The target is a GntR family transcriptional regulator from Actinomycetes, one of a large family of bacterial proteins that bind DNA and switch genes on or off. The sequence used here may be only one domain of it.

Target sequence: MSEEQSTAGAAEPGDVAAEAVADRLRDRISRGELPPGLPLRDAALAAELGVSRNTLREAVRLLVHEGLAVHRLYKGAAVKRLDVGDVHDIYAARRCFELRAVEESVYASEEALAALEERISAQEAAARAGRWNEVSTWSLDFHRAVVRLLGSRRLDRFFDTIVAQLRLAFAEVPRQPEFQMQWVPRDREVCDLLRTGRRAEAADALRRYLDDSERAVVDMVRAAAARRET

The site is a patch of helices and the loops beside them. One stretch runs from E104 through S105, V106 and Y107 into the loop residues A108 and S109, then on to E110 and L113. Next to it lie L149, L150 and G151, and a third segment supplies R195, T196, G197, R198 and R199. The surface is mixed: acidic at E104 and E110, basic at R195, R198 and R199, with an aromatic ring at Y107 and greasy side chains between. The binder is a small helical protein of 88 residues.

Starting design: MSEREELDRAFARLSEAFNEALRNPGDPEARRRFRRAARGSSEEEIADFIRRSFSSRADRRAYYDEYERSGGDAIAVADYILERERRR

Predicted complex (target, then binder):
Amino acid sequence: MSEEQSTAGAAEPGDVAAEAVADRLRDRISRGELPPGLPLRDAALAAELGVSRNTLREAVRLLVHEGLAVHRLYKGAAVKRLDVGDVHDIYAARRCFELRAVEESVYASEEALAALEERISAQEAAARAGRWNEVSTWSLDFHRAVVRLLGSRRLDRFFDTIVAQLRLAFAEVPRQPEFQMQWVPRDREVCDLLRTGRRAEAADALRRYLDDSERAVVDMVRAAAARRET
Amino acid sequence: MSEREELDRAFARLSEAFNEALRNPGDPEARRRFRRAARGSSEEEIADFIRRSFSSRADRRAYYDEYERSGGDAIAVADYILERERRR
Repeated sequence: MSEEQSTAGAAEPGDVAAEAVADRLRDRISRGELPPGLPLRDAALAAELGVSRNTLREAVRLLVHEGLAVHRLYKGAAVKRLDVGDVHDIYAARRCFELRAVEESVYASEEALAALEERISAQEAAARAGRWNEVSTWSLDFHRAVVRLLGSRRLDRFFDTIVAQLRLAFAEVPRQPEFQMQWVPRDREVCDLLRTGRRAEAADALRRYLDDSERAVVDMVRAAAARRET
Repeated sequence: MSEREELDRAFARLSEAFNEALRNPGDPEARRRFRRAARGSSEEEIADFIRRSFSSRADRRAYYDEYERSGGDAIAVADYILERERRR
């Protein structure tokens, strides 16, 4: 009777390892160690990470599914290189999720609202310490916490894929403290408005934030493309 | 006083009056005190009270949606909350 219940739908040990390897590769992409366009050579990466080639290959499949890598005909997999159209698509999804989350924030738990403050405080601390990679991570975590106000694990999981693609776009950015610093007070503004129940003002601030952020990211992607053509 | 401190003060006021009204269902003065506290509260203060008082998202939605349906009538929502909570 119970011979199959413990393994039905359960992840295999290799699947767990592949998820861990994908996490490590995703982090390296986000830090710029695996830049957009880089071939993901399974033998070399597997040796470097101390895992089997099959485990690496499965991890790369996860990255392709998430839009962080692409299969290329006869060239294997490579780190995804975003274009302007990709950025517009990502921001269309951000507007759908994040602005709706502001509308639904009145129904959110006190714990969900408190989680916003935690992320903004961490972002501000990282900015004071000059840790600009961490500033970006905390900003994305803050926007993820905004989406959590919707109260849906399914939507949370979908938005995680959007964040992963955004992290790839940020990997194209040269280190520019002034670029990162401009968003810190604006993230704080949205957080404070949400925590005091000023939803209409939060929506307006967030809408302008997303419009400006999209424009900035589009400009970065265009500049990166232009540099590659020279 | 910060906006957060104003919300905390209102929460304490509303919670005290709500709990007294809930504990004393046959006391019309307790109900009147809760209604008065609600009437003296802003929309943000009512929403904060609902958020912090009820752990179920379904309950928070039901109570806040009643406030909106009534056109922001704090008395109507106070009565609605008391009626629903007394049935539990």

The structures and the verdicts on them are all computed; no experiment stands behind either.

In the starting design, helices 1, 3 and 4 meet the target. Helix 1 lies near R195, T196 and R198, helix 3 near A108 to L113 and G197, and helix 4 along E104 to S109, L149 and L150. This design is the first template, and each step edits the best design so far.

The first step combines E43->W, R51->N and Y64->Q. On helix 3, E43 only grazes the target's R199, while R51 lies against A108, S109, E110 and L113. On helix 4, Y64 rests on V106 and Y107 and hydrogen-bonds to R199. The triple variant is expected to be a much weaker binder, so the template stays. The model finds no dependable placement for it, and hence no new contacts to read. A likely factor is the loss of R51's bulk and charge and of Y64's ring, though the edits can't be separated.

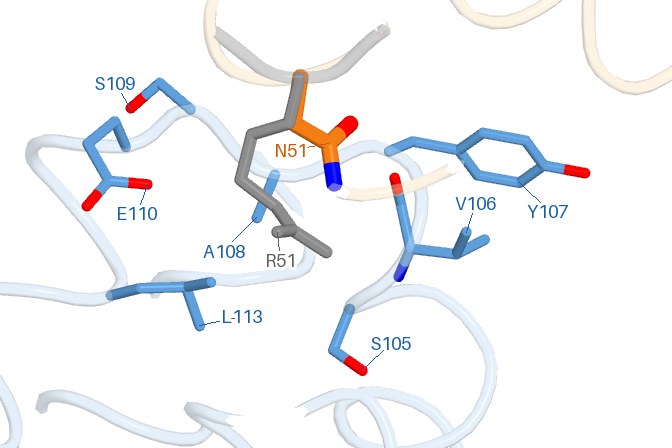
Close-up of R51->N laid onto the earlier design's pose, with the old side chain in gray, the new one in orange and target residues including A108, S109, E110 and L113 in blue. Throughout, dashed lines are the polar contacts of just the one model drawn; the text counts only contacts that most of the models share.

The next step makes E3->N, Y64->F and D65->E. E3, on helix 1, touches T196 and pairs its charge with R198. Y64 holds V106, Y107 and R199 as before, and its neighbor D65 hydrogen-bonds to Y107 and packs against it. The predicted effect is strongly negative, and the template is kept. No trustworthy pose emerges. Phenylalanine keeps the ring but lacks the hydroxyl, so it can't replace the hydrogen bond to R199; that may contribute, alongside the other two edits.

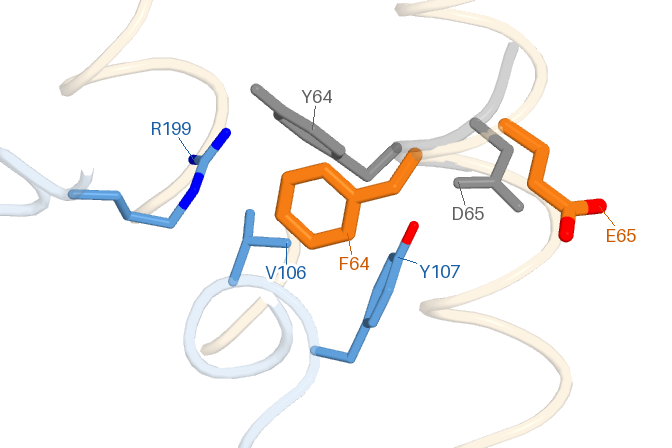
Close-up of Y64->F and D65->E laid onto the earlier design's pose, beside target residues V106, Y107 and R199.

Now R4->K, L7->Y and R57->Y are tried together. R4, on helix 1, forms a salt bridge with E110 and hydrogen-bonds to the backbone of R195, although its charge also sits close to that arginine's. L7 packs on T196. R57, on helix 4, has a salt bridge with E104, contacts with Y107 and L150, and hydrogen bonds to the backbone of L149 and L150. The combination is predicted to destabilize the complex severely, and the template doesn't change. Its docking can't be modelled with confidence. Tyrosine has no positive charge to offer E104, which is one plausible cause among three edits.

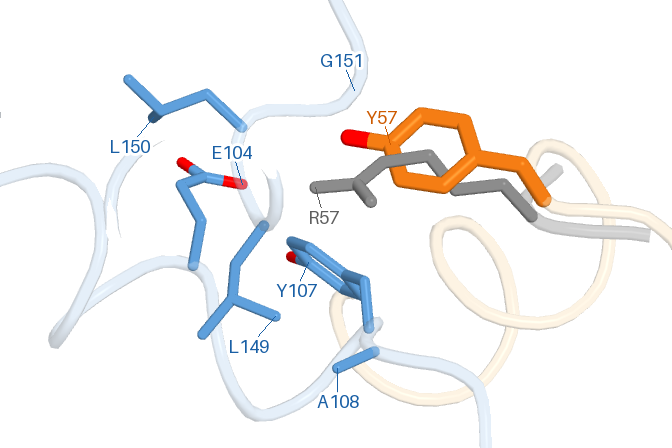
Close-up of R57->Y, with target residues E104, Y107, L149 and L150 among those drawn.

R51->Q/R57->H alters two arginines, one on helix 3 and one on helix 4. R51 covers A108, S109, E110 and L113; R57 reaches E104, Y107, L149 and L150. This pair, too, is expected to bind far more weakly, and it is set aside. The interface can't be placed reliably. Glutamine is neutral and histidine mostly so near neutral pH, so both edits probably cut the positive charge facing E110 and E104.

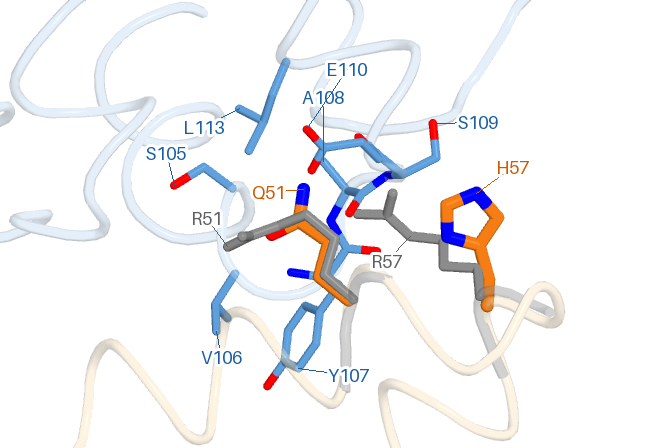
Close-up of R51->Q and R57->H laid onto the earlier design's pose, with Y107, A108, S109 and E110 among the target residues drawn.

E43->G and R60->I come next. E43 still only brushes R199, whereas R60, on helix 4, hydrogen-bonds to the backbone of Y107 and packs on S109. The predicted effect is negative and large, leaving the template in place. No pose is clear enough to show what replaces the old contacts. Isoleucine's side chain can't form hydrogen bonds, so the link to Y107's backbone would go; glycine, which tends to loosen helices, may also matter.

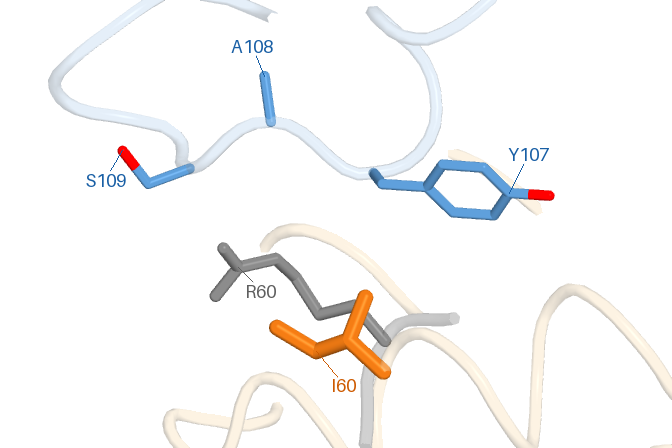
Close-up of R60->I laid onto the earlier design's pose, beside target residues Y107, A108 and S109.

The following step joins R51->K, R61->W and Y64->H. R51 has its usual place over A108, S109, E110 and L113. R61, on helix 4, makes a salt bridge with E104 and packs on Y107, and Y64 touches V106, Y107 and R199. Computed binding falls steeply, and the template survives unchanged. Again the model doesn't commit to a docked arrangement. Tryptophan removes the charge that R61 offers E104, a reasonable suspect, but all three positions change at once.

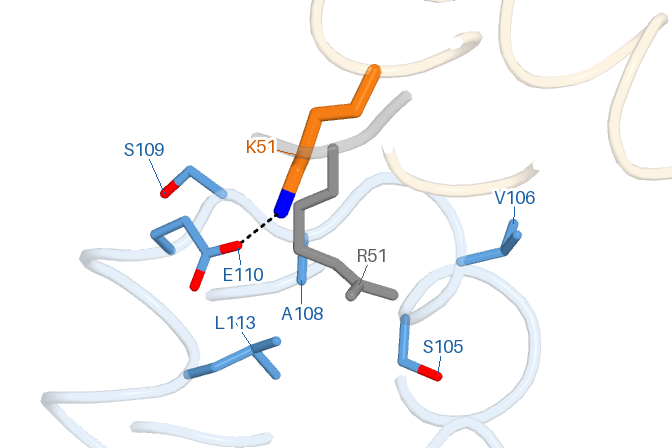
Close-up of R51->K, with target residues A108, S109, E110 and L113 among those drawn.

R51->K returns, this time with E68->L. R51's contacts are those just described, and E68, farther along helix 4, scarcely meets R199. The variant is expected to be a weaker binder, by a plain margin rather than a drastic one, and the template holds. Its pose remains uncertain. Lysine keeps the positive charge but has a smaller end group than arginine, so charge alone may not be enough at position 51; E68->L could also share the blame.

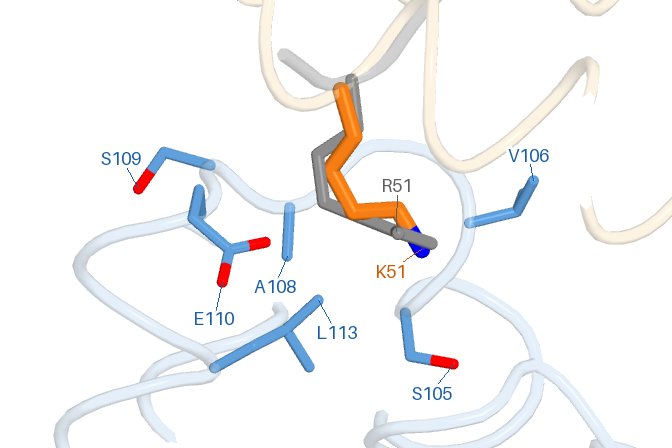
Close-up of R51->K from the pairing with E68->L, with A108, S109, E110 and L113 among the target residues drawn.

With E3->A/R52->K, the edits fall on helices 1 and 3. E3 packs on T196 and R198 and has its salt bridge with R198; R52 packs on E110. This pair is predicted to stabilize the complex, a clear gain, and it becomes the new template. A3 keeps only the contact with T196, K52 still packs on E110, and the unedited R51 gains a hydrogen bond to the backbone of A108. K52 preserves the positive charge beside E110, but the contacts don't really explain why giving up E3's salt bridge comes with an improvement.

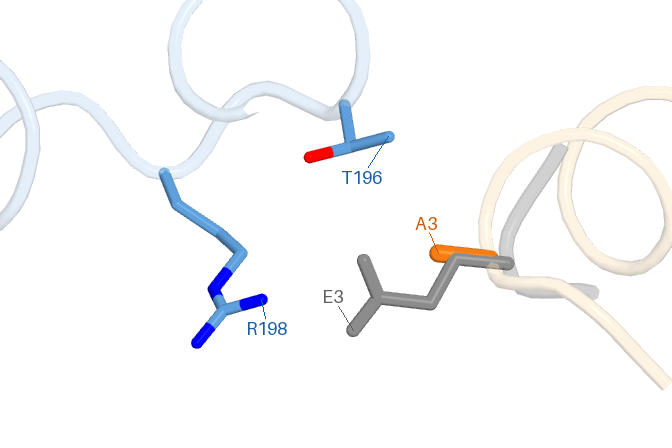
Close-up of E3->A beside target residues T196 and R198.

On that template, L22->M and E44->T are made. L22, on helix 1, has no lasting contact with the target, and E44, on helix 3, packs on G197. The predicted effect is positive and again clear, so both edits are carried forward. M22 stays out of contact and T44 still packs on G197. Threonine is smaller and uncharged, which may suit the spot beside glycine, yet the listed contacts barely change and don't account for the gain.

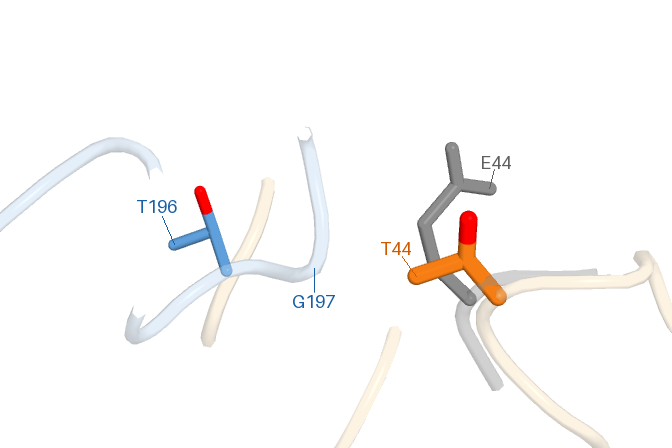
Close-up of E44->T beside target residues T196 and G197.

R4->H/R57->H follows. In the current template R4 no longer pairs with E110; what remains is its like charge near R195. R57 keeps its salt bridge with E104, its packing on Y107 and its hydrogen bonds to the backbone of L149 and L150. The pair is expected to be a far weaker binder and is dropped. No firm pose is available for either histidine. As R4 has little to lose, the weakened charge opposite E104 is the likelier cause, though the step doesn't prove it.

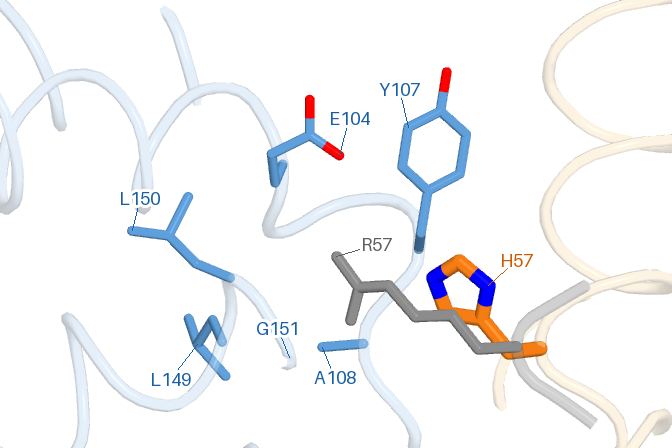
Close-up of R57->H, with target residues E104, Y107, L149 and L150 among those drawn.

Three edits come together next: A3->R, R4->L and E66->F. A3 packs on T196, R4 sits near the like charge of R195, and E66, on helix 4, has no steady contact with the target. The combination is predicted to stabilize the complex, another clear gain, and it becomes the template. R3 reaches T196 and R198, though its charge lies close to R198's. L4 packs on R195 and T196, while F66 remains off the target. Replacing a repelled charge with a nonpolar side chain at position 4 probably helps, but the credit belongs to the set.

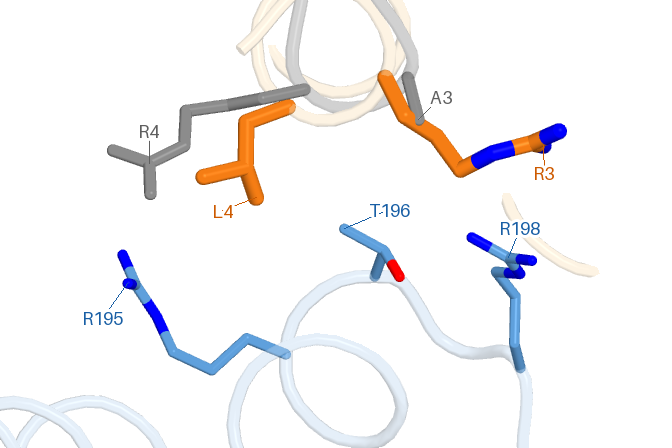
Close-up of A3->R and R4->L beside target residues R195, T196 and R198.

R51->E and D65->N now alter helices 3 and 4. R51 in this template adds a salt bridge with E110 to its packing on A108, S109, E110 and L113; D65 still hydrogen-bonds to Y107 and packs on it. The predicted effect is sharply negative, and the template is retained. The model gives no settled interface. Glutamate puts a negative charge where E110 is already negative, so repulsion is a natural inference, with D65->N as a possible second cause.

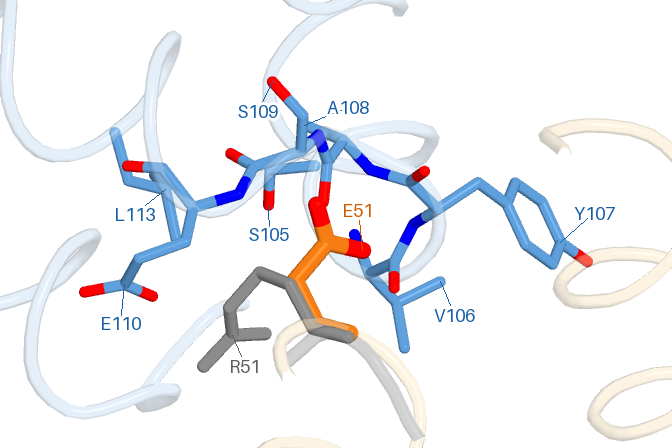
Close-up of R51->E laid onto the earlier design's pose, with A108, S109, E110 and L113 among the target residues drawn.

The next variant carries R3->D, A47->W and R57->T. R3 packs on T196 and R198 despite the like charge; A47, on helix 3, just grazes V106; R57 holds E104, Y107, L149 and L150. Modelled binding drops by a large amount, and the template stays. Here the new contacts can be read. D3 forms a salt bridge with R198, and W47 packs on V106, L113, T196 and G197 and hydrogen-bonds to V106's backbone. T57, however, has no steady contact, and E43's salt bridge with R199 disappears. The short, uncharged threonine can't replace R57's pairing with E104, and the gains elsewhere evidently don't make up the difference.

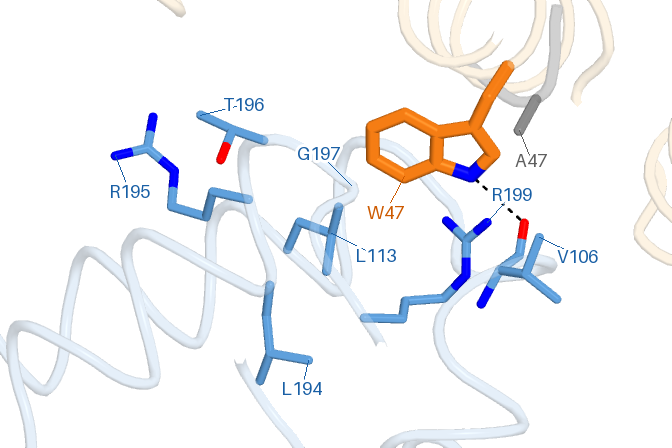
Close-up of A47->W, with target residues V106, L113, T196 and G197 among those drawn.

R51->D/R61->N touches both acidic spots on the target. R51 pairs with E110 and packs on A108, S109 and L113 as well; R61 pairs with E104 and packs on Y107. The double variant is predicted to destabilize the complex badly and goes no further. Its placement is unresolved. Aspartate reverses the charge facing E110 and asparagine removes the one facing E104, so lost attraction is the simplest reading.

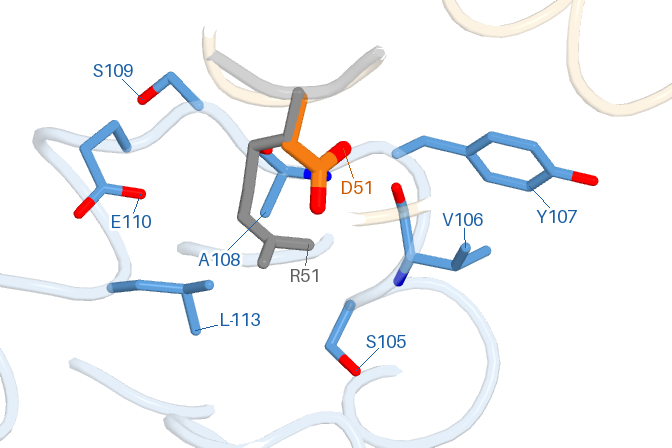
Close-up of R51->D laid onto the earlier design's pose, with Y107, A108, S109 and E110 among the target residues drawn.

E43->D, R51->H and R60->H are made in one step. E43 now forms a salt bridge with R199, R51 has its pairing with E110 and its packing nearby, and R60 hydrogen-bonds to Y107's backbone and packs on S109. The outcome is a much weaker predicted binder, and the template is unchanged. No reliable contacts can be listed. Histidine is smaller than arginine and mostly uncharged near neutral pH, which may hurt at both 51 and 60, while aspartate is a shorter acid than glutamate.

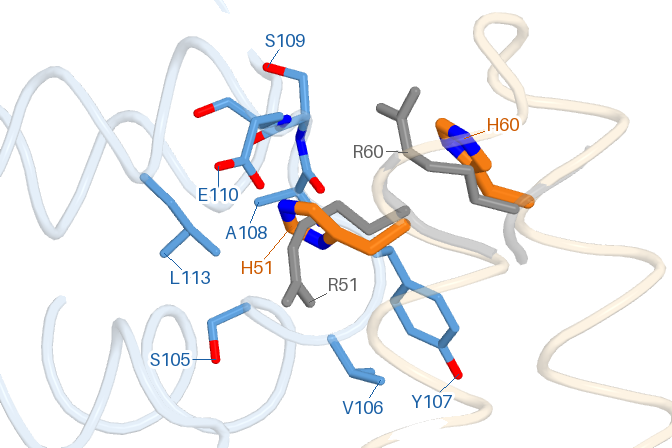
Close-up of R51->H and R60->H laid onto the earlier design's pose, with Y107, A108, S109 and E110 among the target residues drawn.

T44->S joins R57->I. T44 packs on G197, and R57 has its full set of contacts with E104, Y107, L149 and L150. This variant is expected to bind far less strongly, so neither edit is kept. The model offers no convincing pose. T44->S is a small change, whereas isoleucine can neither pair with E104 nor hydrogen-bond through its side chain, so R57->I looks the more likely cause.

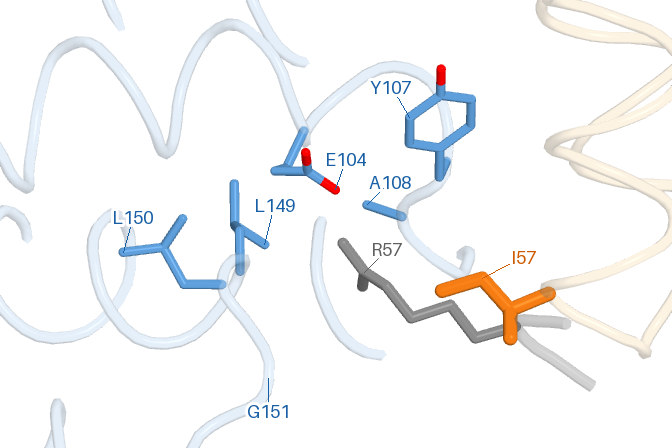
Close-up of R57->I, with target residues E104, Y107, L149 and L150 among those drawn.

The overall best is therefore the template set by A3->R/R4->L/E66->F, which also carries L22->M, E44->T and R52->K. It is predicted to be a far stronger binder than the starting design.

Final design: MSRLEELDRAFARLSEAFNEAMRNPGDPEARRRFRRAARGSSETEIADFIRKSFSSRADRRAYYDFYERSGGDAIAVADYILERERRR

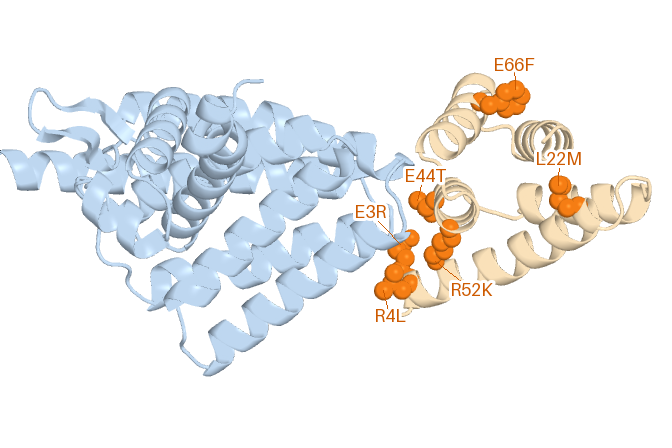
The whole final complex, with the target in pale blue, the binder in pale orange and the side chains that differ from the start as orange spheres.

For this target, the predictions favor a binder whose helix 4 brings arginines to E104 and Y107. R57 is the clearest case: tyrosine, histidine, threonine and isoleucine all accompany large predicted losses, and none supplies arginine's full charge and reach. R61 beside it and R60 over Y107's backbone and S109 also look worth keeping, on thinner evidence. Y64 seems to need both its ring and its hydroxyl, since glutamine, phenylalanine and histidine all appear in failing sets, and D65 fares no better as glutamate or asparagine.

On helix 3, position 51 wants arginine against A108, S109, E110 and L113. Neutral and acidic replacements come with large losses, and even lysine appears only in weaker variants. Position 52 tolerates lysine beside E110, and a small threonine is accepted at 44 next to G197.

Helix 1 is more forgiving. A leucine at position 4, packed on R195 and T196, belongs to the best design, while position 3 improves in company first as alanine and then as arginine, for reasons the contacts leave open. What to avoid is acid facing E104 or E110, and trading the helix 4 arginines for new contacts elsewhere. Almost every edit was tested in company, so these are well-supported leanings about single positions, not isolated proofs.